# A nanobody against ubiquitin-related modifier 1

The target is ubiquitin-related modifier 1, a small ubiquitin-like protein, here from the sturgeon genus Acipenser.

Target sequence: MGMTSCEETEEEPRFCEEAPGYRAKMAAPIDLHLEFGGGAELLFGGVKDHHVKLPSQSEPWNVKQLLAWIKTNLLRERPELFIQGDTVRPGILVLINDADWELMGELDYMLEDQDNVVFISTLHGG

Starting nanobody: EVQLLESGGGLVQPGGSLRLSCAASGRTSSDMAMGWFRQAPGKGREFVATIFGGGAVTYYGDSVKGRFTISRDNSKNTAYLQMNSLRAEDTAVYYCAAGELTGGYGVTESEYDYWGQGTQVTVSS

The predicted pose of the binder on its target:
């Protein structure tokens, strides 16, 4: 059910009047696979593989927001061993689709549907 | 006070697909996690899959990763288990479970308060 089509002329901006519900759809939720290893999984009840759907929002999700989401929704123990400030604790290696996140923009990397994000800890020995 | 009714079990050939449904009734909550466990003859119950109440977080047992997909429709209080690439070792009674999972990840049977009666899945040529 479309309310209004754009008037077609050769100039550029079209004045398209649409019902608010039809102008733009929220971005689809992003499905991610999060993997924790090297002992980091111990902070998550020993569960290595987490399949998560980040909710739709108008801004793109980036890794900084993902870390905040992980802290709130998945992390059960000792958050200081995983997150420091707005980033991972030093000694946590981050891979995005098998590439070191330094090559991908680190906290500013914009997540895409079906991304695989791996967190590998070099926790101190017992 | 929550009742779970599984359906969709049956006989299927190796490599085939089957979709299980679990309808919840009674004092249900959209915050309840729902999960699937299975029990083969002579074995204990094995974790298969879990979906949390918001639908945002799912977990899978190692033996079914990549082949099974759990989903839910909160408007119908129903969870689904899509089973693809079925193998003989998937033969089992499949049980639906539900609970609020205080502090847990939903991968152990002791975390769940309510259980269905089970539906038989048989994978045989």
């Amino acid at each position: 059910m479309g309310m209004t089509s754009c008037e077609e002329t050769e100039e550029e901006p079209r004045f398209c009047e649409e019902a608010p519900g039809y102008r733009a759809k929220m971005a689809a939720p992003i499905d991610l696979h999060l993997e924790f290893g090297g002992g980091a999984e111990l902070l998550f009840g020993g569960v290595k593989d987490h399949h998560v759907k980040l909710p739709s929002q108008s801004e793109p999700w980036n890794v900084k927001q993902l870390l905040a989401w992980i802290k709130t929704n998945l992390l059960r123990e000792r958050p200081e061993l995983f997150i420091q400030g707005d980033t991972v604790r030093p000694g946590i290696l981050v891979l995005i689709n098998d590439a070191d996140w330094e090559l991908m923009g680190e906290l500013d990397y914009m997540l895409e549907d079906q991304d695989n994000v791996v967190f590998i800890s070099t926790l101190h020995g017992g | 006070e929550v009742q779970l009714l599984e359906s969709g079990g049956g006989l299927v050939q190796p490599g085939g697909s089957l979709r299980l449904s679990c309808a919840a009734s009674g004092r249900t909550s959209s915050d309840m996690a729902m999960g699937w466990f299975r029990q083969a003859p002579g074995k204990g119950r094995e974790f298969v899959a879990t979906i949390f109440g918001g639908g945002a977080v799912t977990y899978y047992g190692d033996s079914v990763k990549g082949r099974f997909t759990i989903s839910r429709d909160n408007s119908k209080n129903t969870a689904y288990l899509q089973m693809n690439s079925l193998r003989a070792e998937d033969t089992a009674v499949y049980y639906c479970a539900a609970g609020e999972l205080t502090g847990g990840y939903g991968v152990t049977e002791s975390e769940y308060d309510y259980w269905g009666q089970g539906t038989q899945v048989t994978v045989s040529s």

The site spans a strand (Asp49 to Lys53), a helix (Trp69, Asn73, Leu74) and loop residues Phe44, Gly45, Val47 and Arg76. The binder meets it with its CDR2 and CDR3 loops and nearby framework. Numbering is sequential along each chain, without an antibody scheme.

Every structure and binding outcome here is computed, and none is measured. Each variant is made from, and compared with, the current lead, initially the starting nanobody. Mutations are always in the binder.

## The loops around Val47 and His50

Binder Tyr59 lies against target Val47 and His50, hydrogen bonding to the latter, while Gly104 grazes target Arg76. Does p.Tyr59Leu with p.Gly104Tyr send predicted binding up, down or nowhere?

Result: Down, sharply. No reliable binding pose emerges. Leucine cannot supply the tyrosine's hydrogen bond, and a ring at 104 may crowd the loop, but the two effects cannot be separated.

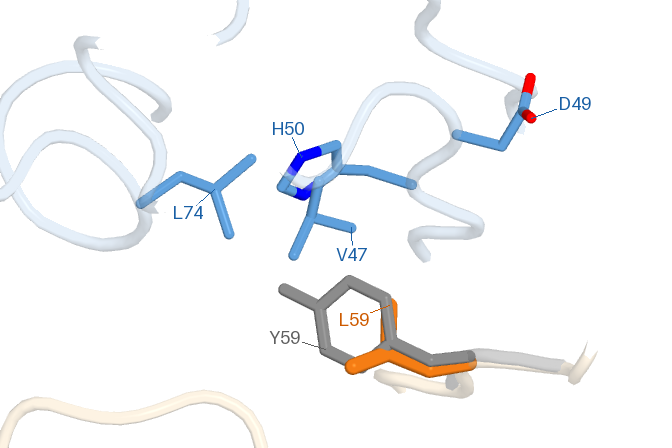
p.Tyr59Leu on the lead's pose near Val47, Asp49, His50 and Leu74, with the old side chain gray, the new one orange and target residues blue. These views use one predicted model apiece and draw its polar contacts as dashes; a bond that most other predictions lack is treated as absent in the text.

Binder Tyr105 rests on target Phe44, Gly45, Val47, His50 and Arg76 and hydrogen bonds to Leu74's backbone. Gly103 brushes Arg76. Briefly, what do p.Tyr59Ser, p.Gly103Ala and p.Tyr105Glu together do to predicted binding?

Result: They impair it severely, leaving no trustworthy pose. Removing both tyrosines probably strips away much of the contact surface.

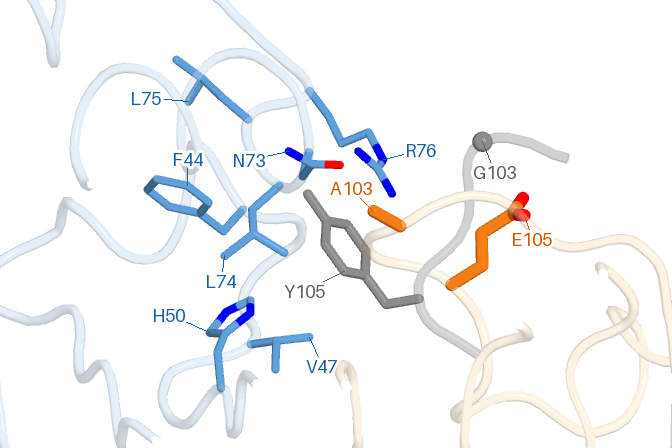
p.Tyr105Glu and p.Gly103Ala on the lead's pose, near target Phe44, Val47, His50, Leu74 and Arg76.

Neither Phe52 in the binder's CDR2 nor Val107 in its CDR3 steadily touches the target. Does p.Phe52Ile with p.Val107Leu strengthen the predicted hold?

Result: Yes, greatly, and this becomes the current lead. Ile52 makes no steady contact and Leu107 only grazes target Val47. Binder Val57 trades target Trp69 for Val52, while binder Ala56 and Lys65 lose some packing. These contacts do not explain so large a gain; the loops may simply settle better.

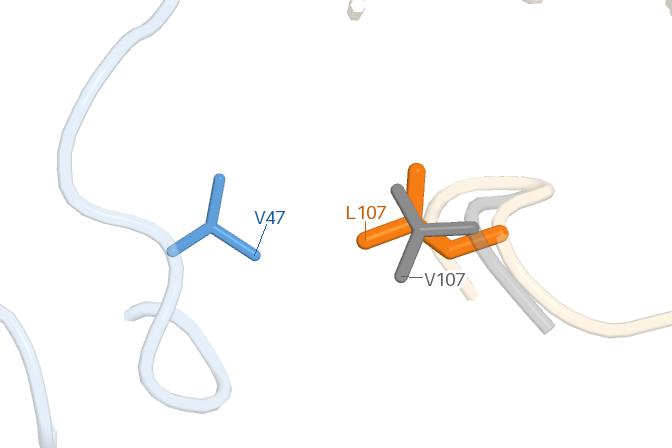
p.Val107Leu beside target Val47.

## The strand edge and the Arg76 side

Binder Ala56 forms a backbone hydrogen bond with target Lys53, and Gly54 has no steady partner. Would p.Gly54Asn with p.Ala56Val be a predicted upgrade?

Result: No, a large downgrade. Val56 keeps the bond and, along with binder Val57, packs against target Trp69. However, Val57 leaves target Val52, and binder Lys65 loses its salt bridge to target Asp49. A bulkier CDR2 may shift the binder along the strand.

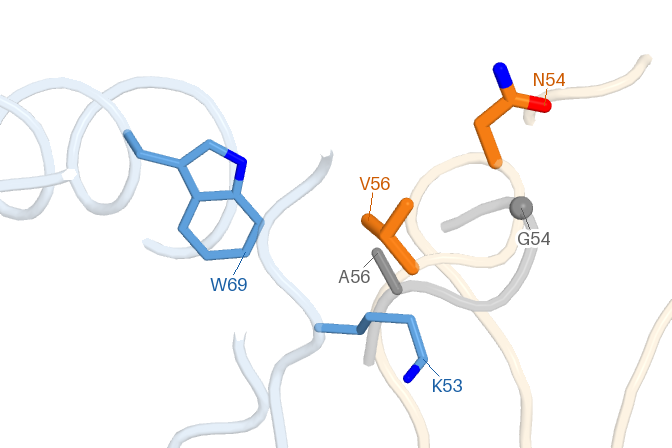
p.Ala56Val and p.Gly54Asn with target Lys53 and Trp69.

In the current lead, binder Gly103 hydrogen bonds through its backbone to target Arg76. Up, down or flat: how does p.Gly103Asp affect modelled binding?

Result: Flat, so the lead stays. Asp103 keeps the backbone bond but forms no salt bridge, which may be why the opposite charge brings no benefit.

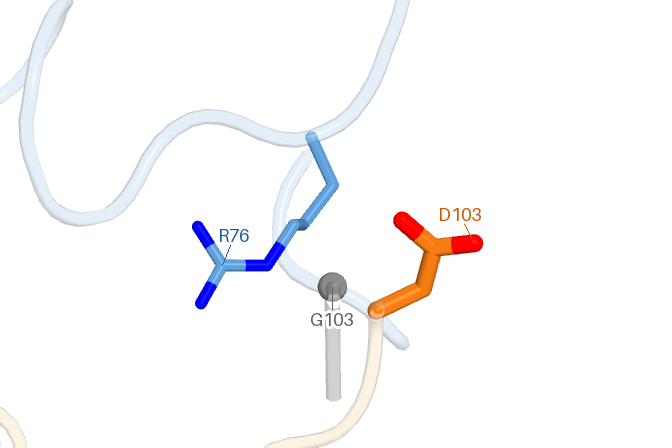
p.Gly103Asp beside target Arg76.

Binder Tyr59 sits on target Val47 and His50, and Gly103 bonds to Arg76. In short, what do p.Tyr59Gly and p.Gly103Lys mean for predicted binding?

Result: They impair it. The binder adopts a different pose, with Gly59 grazing target Leu42 and Lys103 brushing Arg89 and Leu123. Losing the tyrosine ring plausibly loosens the original placement, though the lysine may contribute.

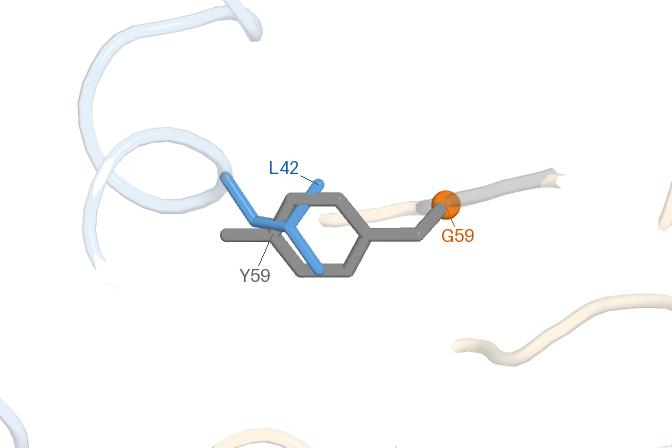
p.Tyr59Gly near target Leu42, with the old binder laid onto the new pose.

Binder Ala56 pairs with target Lys53, Gly104 skims Arg76, and Tyr105 lies among Phe44, Val47 and Arg76. Are p.Ala56Tyr, p.Gly104Tyr and p.Tyr105Glu together expected to tighten the hold?

Result: No, predicted binding gets much weaker, with no dependable pose. Glutamate seems ill suited to the partly hydrophobic surface beneath 105, and the added rings may crowd their neighbours.

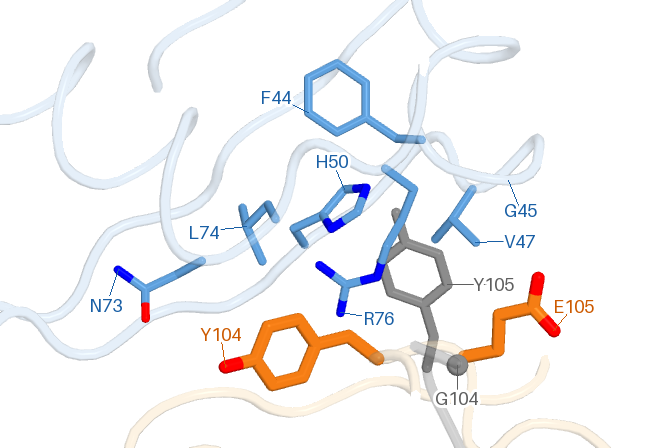
p.Tyr105Glu and p.Gly104Tyr on the lead's pose, near target Phe44, Val47, Leu74 and Arg76.

Binder Ala56 and Gly103 reach target Lys53 and Arg76, respectively, through their backbones. Would swapping in p.Ala56Ser and p.Gly103Ser upgrade predicted binding?

Result: No, it is more of a wash, and the lead stands. Both hydrogen bonds persist, probably because a small serine leaves the main chain undisturbed.

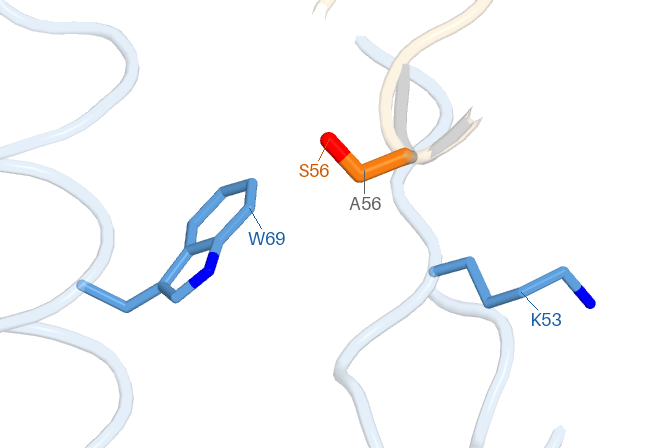
p.Ala56Ser near target Lys53 and Trp69.

Binder Gly55 has no steady target contact, while Gly103 bonds to Arg76. Is predicted binding up, down or flat with p.Gly55Pro and p.Gly103Phe?

Result: Far down, and no convincing pose is found. Proline restricts the backbone and may distort the CDR2 turn, but the phenylalanine could also be responsible.

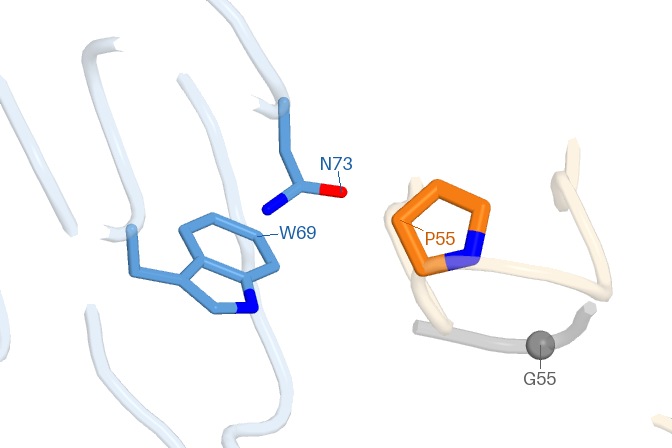
p.Gly55Pro on the lead's pose, near target Trp69 and Asn73.

## The tyrosines and their neighbours

Binder Tyr105 packs against target Phe44, Val47 and Arg76 and bonds to Leu74's backbone. Briefly, what does p.Tyr105Gly do to computed binding?

Result: It impairs it severely, and no reliable pose remains. This lone mutation marks Tyr105 as a likely anchor, since glycine offers neither a ring for packing nor a hydroxyl for bonding.

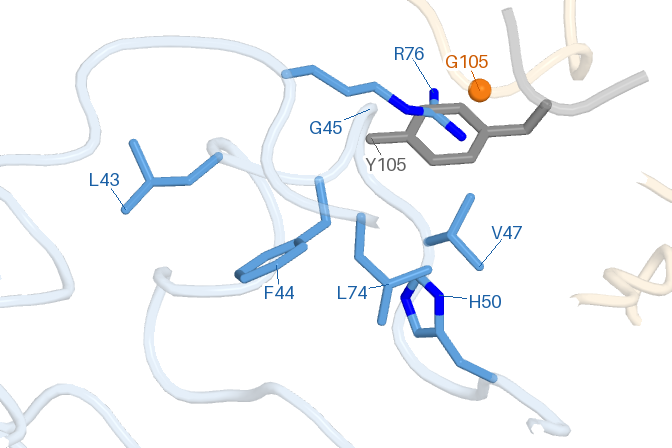
p.Tyr105Gly among target Phe44, Gly45, Val47, His50, Leu74 and Arg76.

Binder Tyr59 engages target Val47 and His50, and Gly104 lightly touches Arg76. Does p.Tyr59Leu with p.Gly104Asp strengthen the modelled grip?

Result: No, it gets far weaker, without a credible pose. Both variants carrying Leu59 fare this way, suggesting that hydrophobic bulk cannot replace tyrosine, although both also alter Gly104.

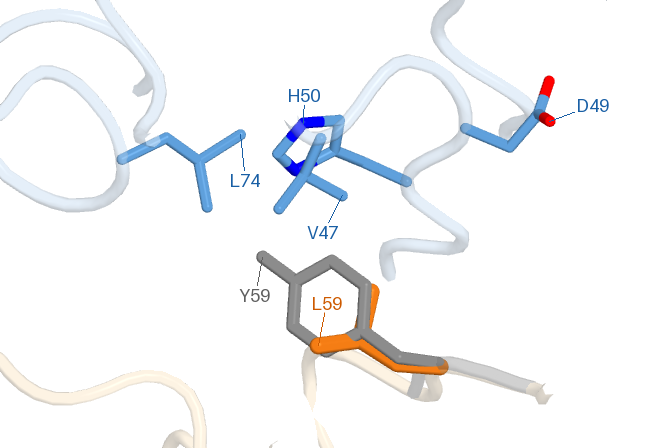
p.Tyr59Leu on the lead's pose, near target Val47, Asp49, His50 and Leu74.

Binder Thr58 pairs backbone to backbone with target His51. Suppose p.Thr58Glu is swapped in: is that a predicted upgrade?

Result: Yes, an upgrade, and Glu58 is carried forward. The backbone bond remains, and binder Val57 loses its packing on target Val52. No new contact accounts for the gain.

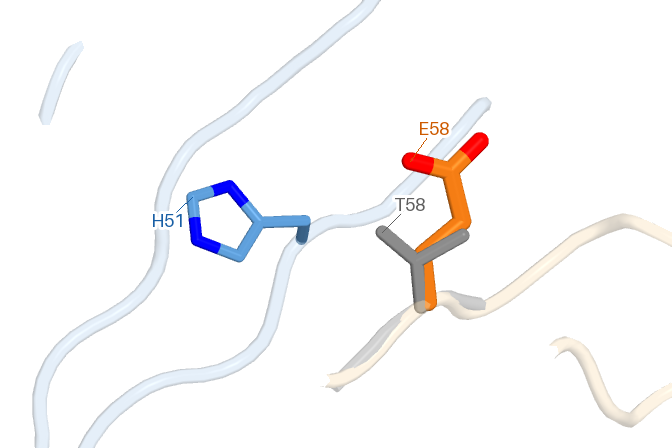
p.Thr58Glu beside target His51.

Binder Gly104 skims target Arg76, next to Tyr105 with its packing and its bond to target Leu74. Up, down or flat: where do p.Gly104Asp and p.Tyr105Trp take predicted binding?

Result: Steeply down. Trp105 packs on target Phe44, Gly45 and Arg76 but loses Val47 and the Leu74 bond. Asp104 merely grazes Arg76, and binder Gly103 loses its bond there. The larger ring, lacking a hydroxyl, may fit poorly, though the aspartate could share responsibility.

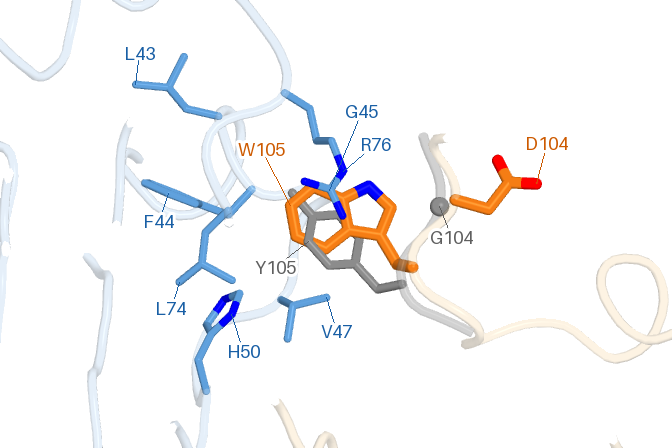
p.Tyr105Trp and p.Gly104Asp near target Phe44, Gly45, Val47, Leu74 and Arg76.

## Between the strand and the helix

Binder Gly55 brushes target Lys53, and Val57 rests on target Leu74. In brief, how do p.Gly55Thr and p.Val57Ala affect predicted binding?

Result: They impair it heavily. Thr55 packs on target Trp69 and Asn73, and binder Tyr105 gains a bond to Phe44's backbone. But Ala57 only grazes target His51 and Val52, and binder Ala56 loses its bond to Lys53. The new contacts apparently cannot offset lost hydrophobic packing and strand pairing.

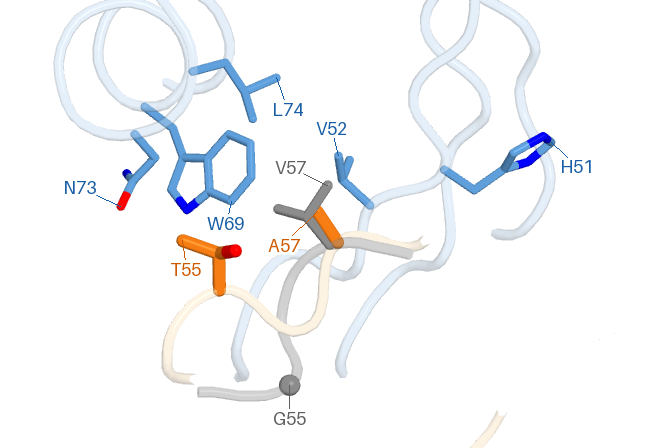
p.Val57Ala and p.Gly55Thr near target His51, Val52, Trp69, Asn73 and Leu74.

Binder Gly53 has no steady contact, and Glu58 pairs with the backbone of target His51. Does p.Gly53Trp with p.Glu58Tyr strengthen the predicted hold?

Result: Yes, and both mutations enter the current lead. Trp53 lies against target Asn73 and Leu74. Tyr58 keeps the backbone bond, packs on His51 and hydrogen bonds to target Asp31. The rings probably cover previously unused surface, though neither can be credited alone.

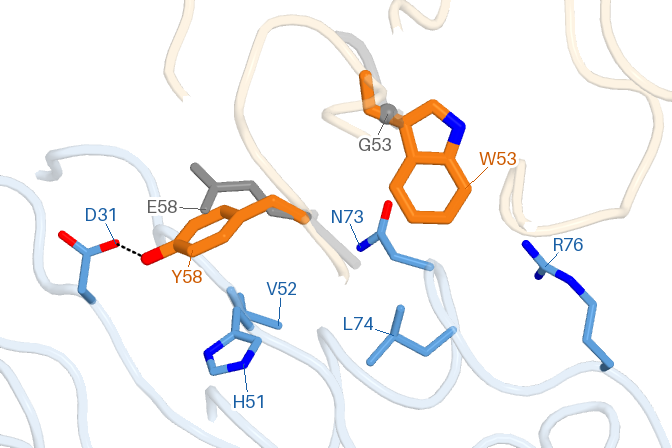
p.Glu58Tyr and p.Gly53Trp with target Asp31, His51, Asn73 and Leu74.

Binder Tyr58 contacts target Asp31 and His51, Gly103 bonds to Arg76, and Gly104 brushes it. Would p.Tyr58Trp, p.Gly103Arg and p.Gly104Pro together be a predicted upgrade?

Result: Yes, an upgrade, and all three are kept. Trp58 gives up the Asp31 hydrogen bond but retains the backbone pairing and spreads over target Asp31, His51, Val52 and Lys53. Pro104 packs on target Leu74, which binder Trp53 releases. Arg103 loses the backbone bond and sits near the like-charged Arg76. Broader packing and perhaps a stiffer CDR3 may outweigh that repulsion.

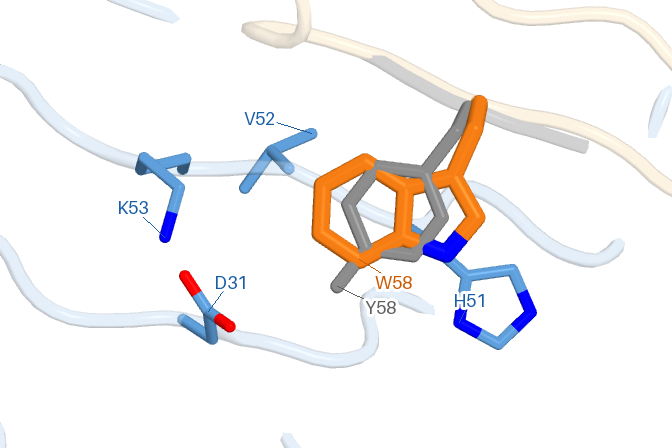
p.Tyr58Trp against target Asp31, His51, Val52 and Lys53.

Binder Gly55 lightly touches target Lys53. Does p.Gly55Asp move predicted binding up, move it down or leave it flat?

Result: Flat, so the lead is unchanged. Asp55 packs on Lys53 without forming a salt bridge. Binder Pro104 gains a backbone bond to target Arg76 while Leu107 loses its packing on Val47, and these shifts may cancel.

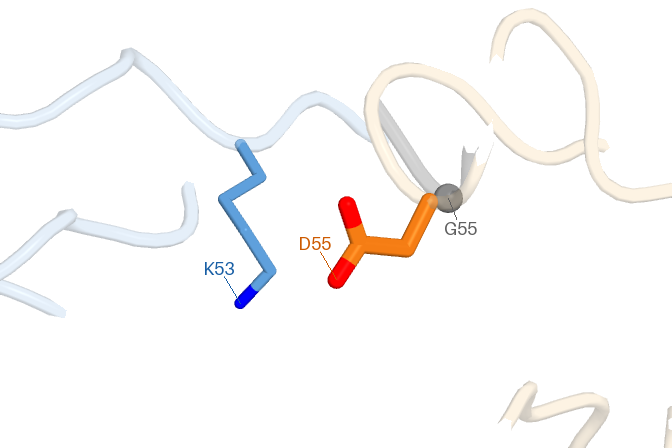
p.Gly55Asp beside target Lys53.

## What the target wants from a binder

The best design overall carries p.Phe52Ile, p.Gly53Trp, p.Thr58Trp, p.Gly103Arg, p.Gly104Pro and p.Val107Leu. It is predicted to bind far better than the starting nanobody, with a confidently modelled interface.

Its sequence: EVQLLESGGGLVQPGGSLRLSCAASGRTSSDMAMGWFRQAPGKGREFVATIIWGGAVWYYGDSVKGRFTISRDNSKNTAYLQMNSLRAEDTAVYYCAAGELTRPYGLTESEYDYWGQGTQVTVSS

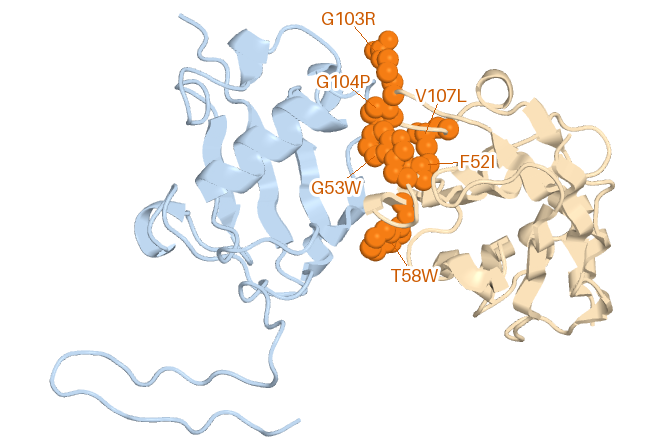
The final complex, with the target pale blue, the binder pale orange and side chains that differ from the start as orange spheres.

The predictions favor tyrosine at binder position 105, with its ring against target Phe44, Gly45, Val47, His50 and Arg76 and hydrogen bonds to the backbones of Phe44 and Leu74. They also favor tyrosine at 59 for target Val47 and His50, although that position is never changed alone.

Along the target strand, they favor backbone pairing from binder 56 and 58 to Lys53 and His51. That goes with a small alanine or serine at 56, hydrophobic valine at 57 and a broad aromatic at 58, plus binder Lys65 salt bridging to target Asp49. Around this core, Trp53 and Pro104 cover the target helix and Leu107 meets Val47. These three, like Ile52, arrive in combinations, so their individual worth is uncertain.

The predictions argue against replacing either tyrosine and, more tentatively, against bulk at 56, proline or threonine at 55, shrinking 57, and tyrosine or aspartate at 104. Position 103 tolerates several polar side chains. Simply placing an acid near target Lys53 or Arg76 brings no predicted gain in the variants that test it alone.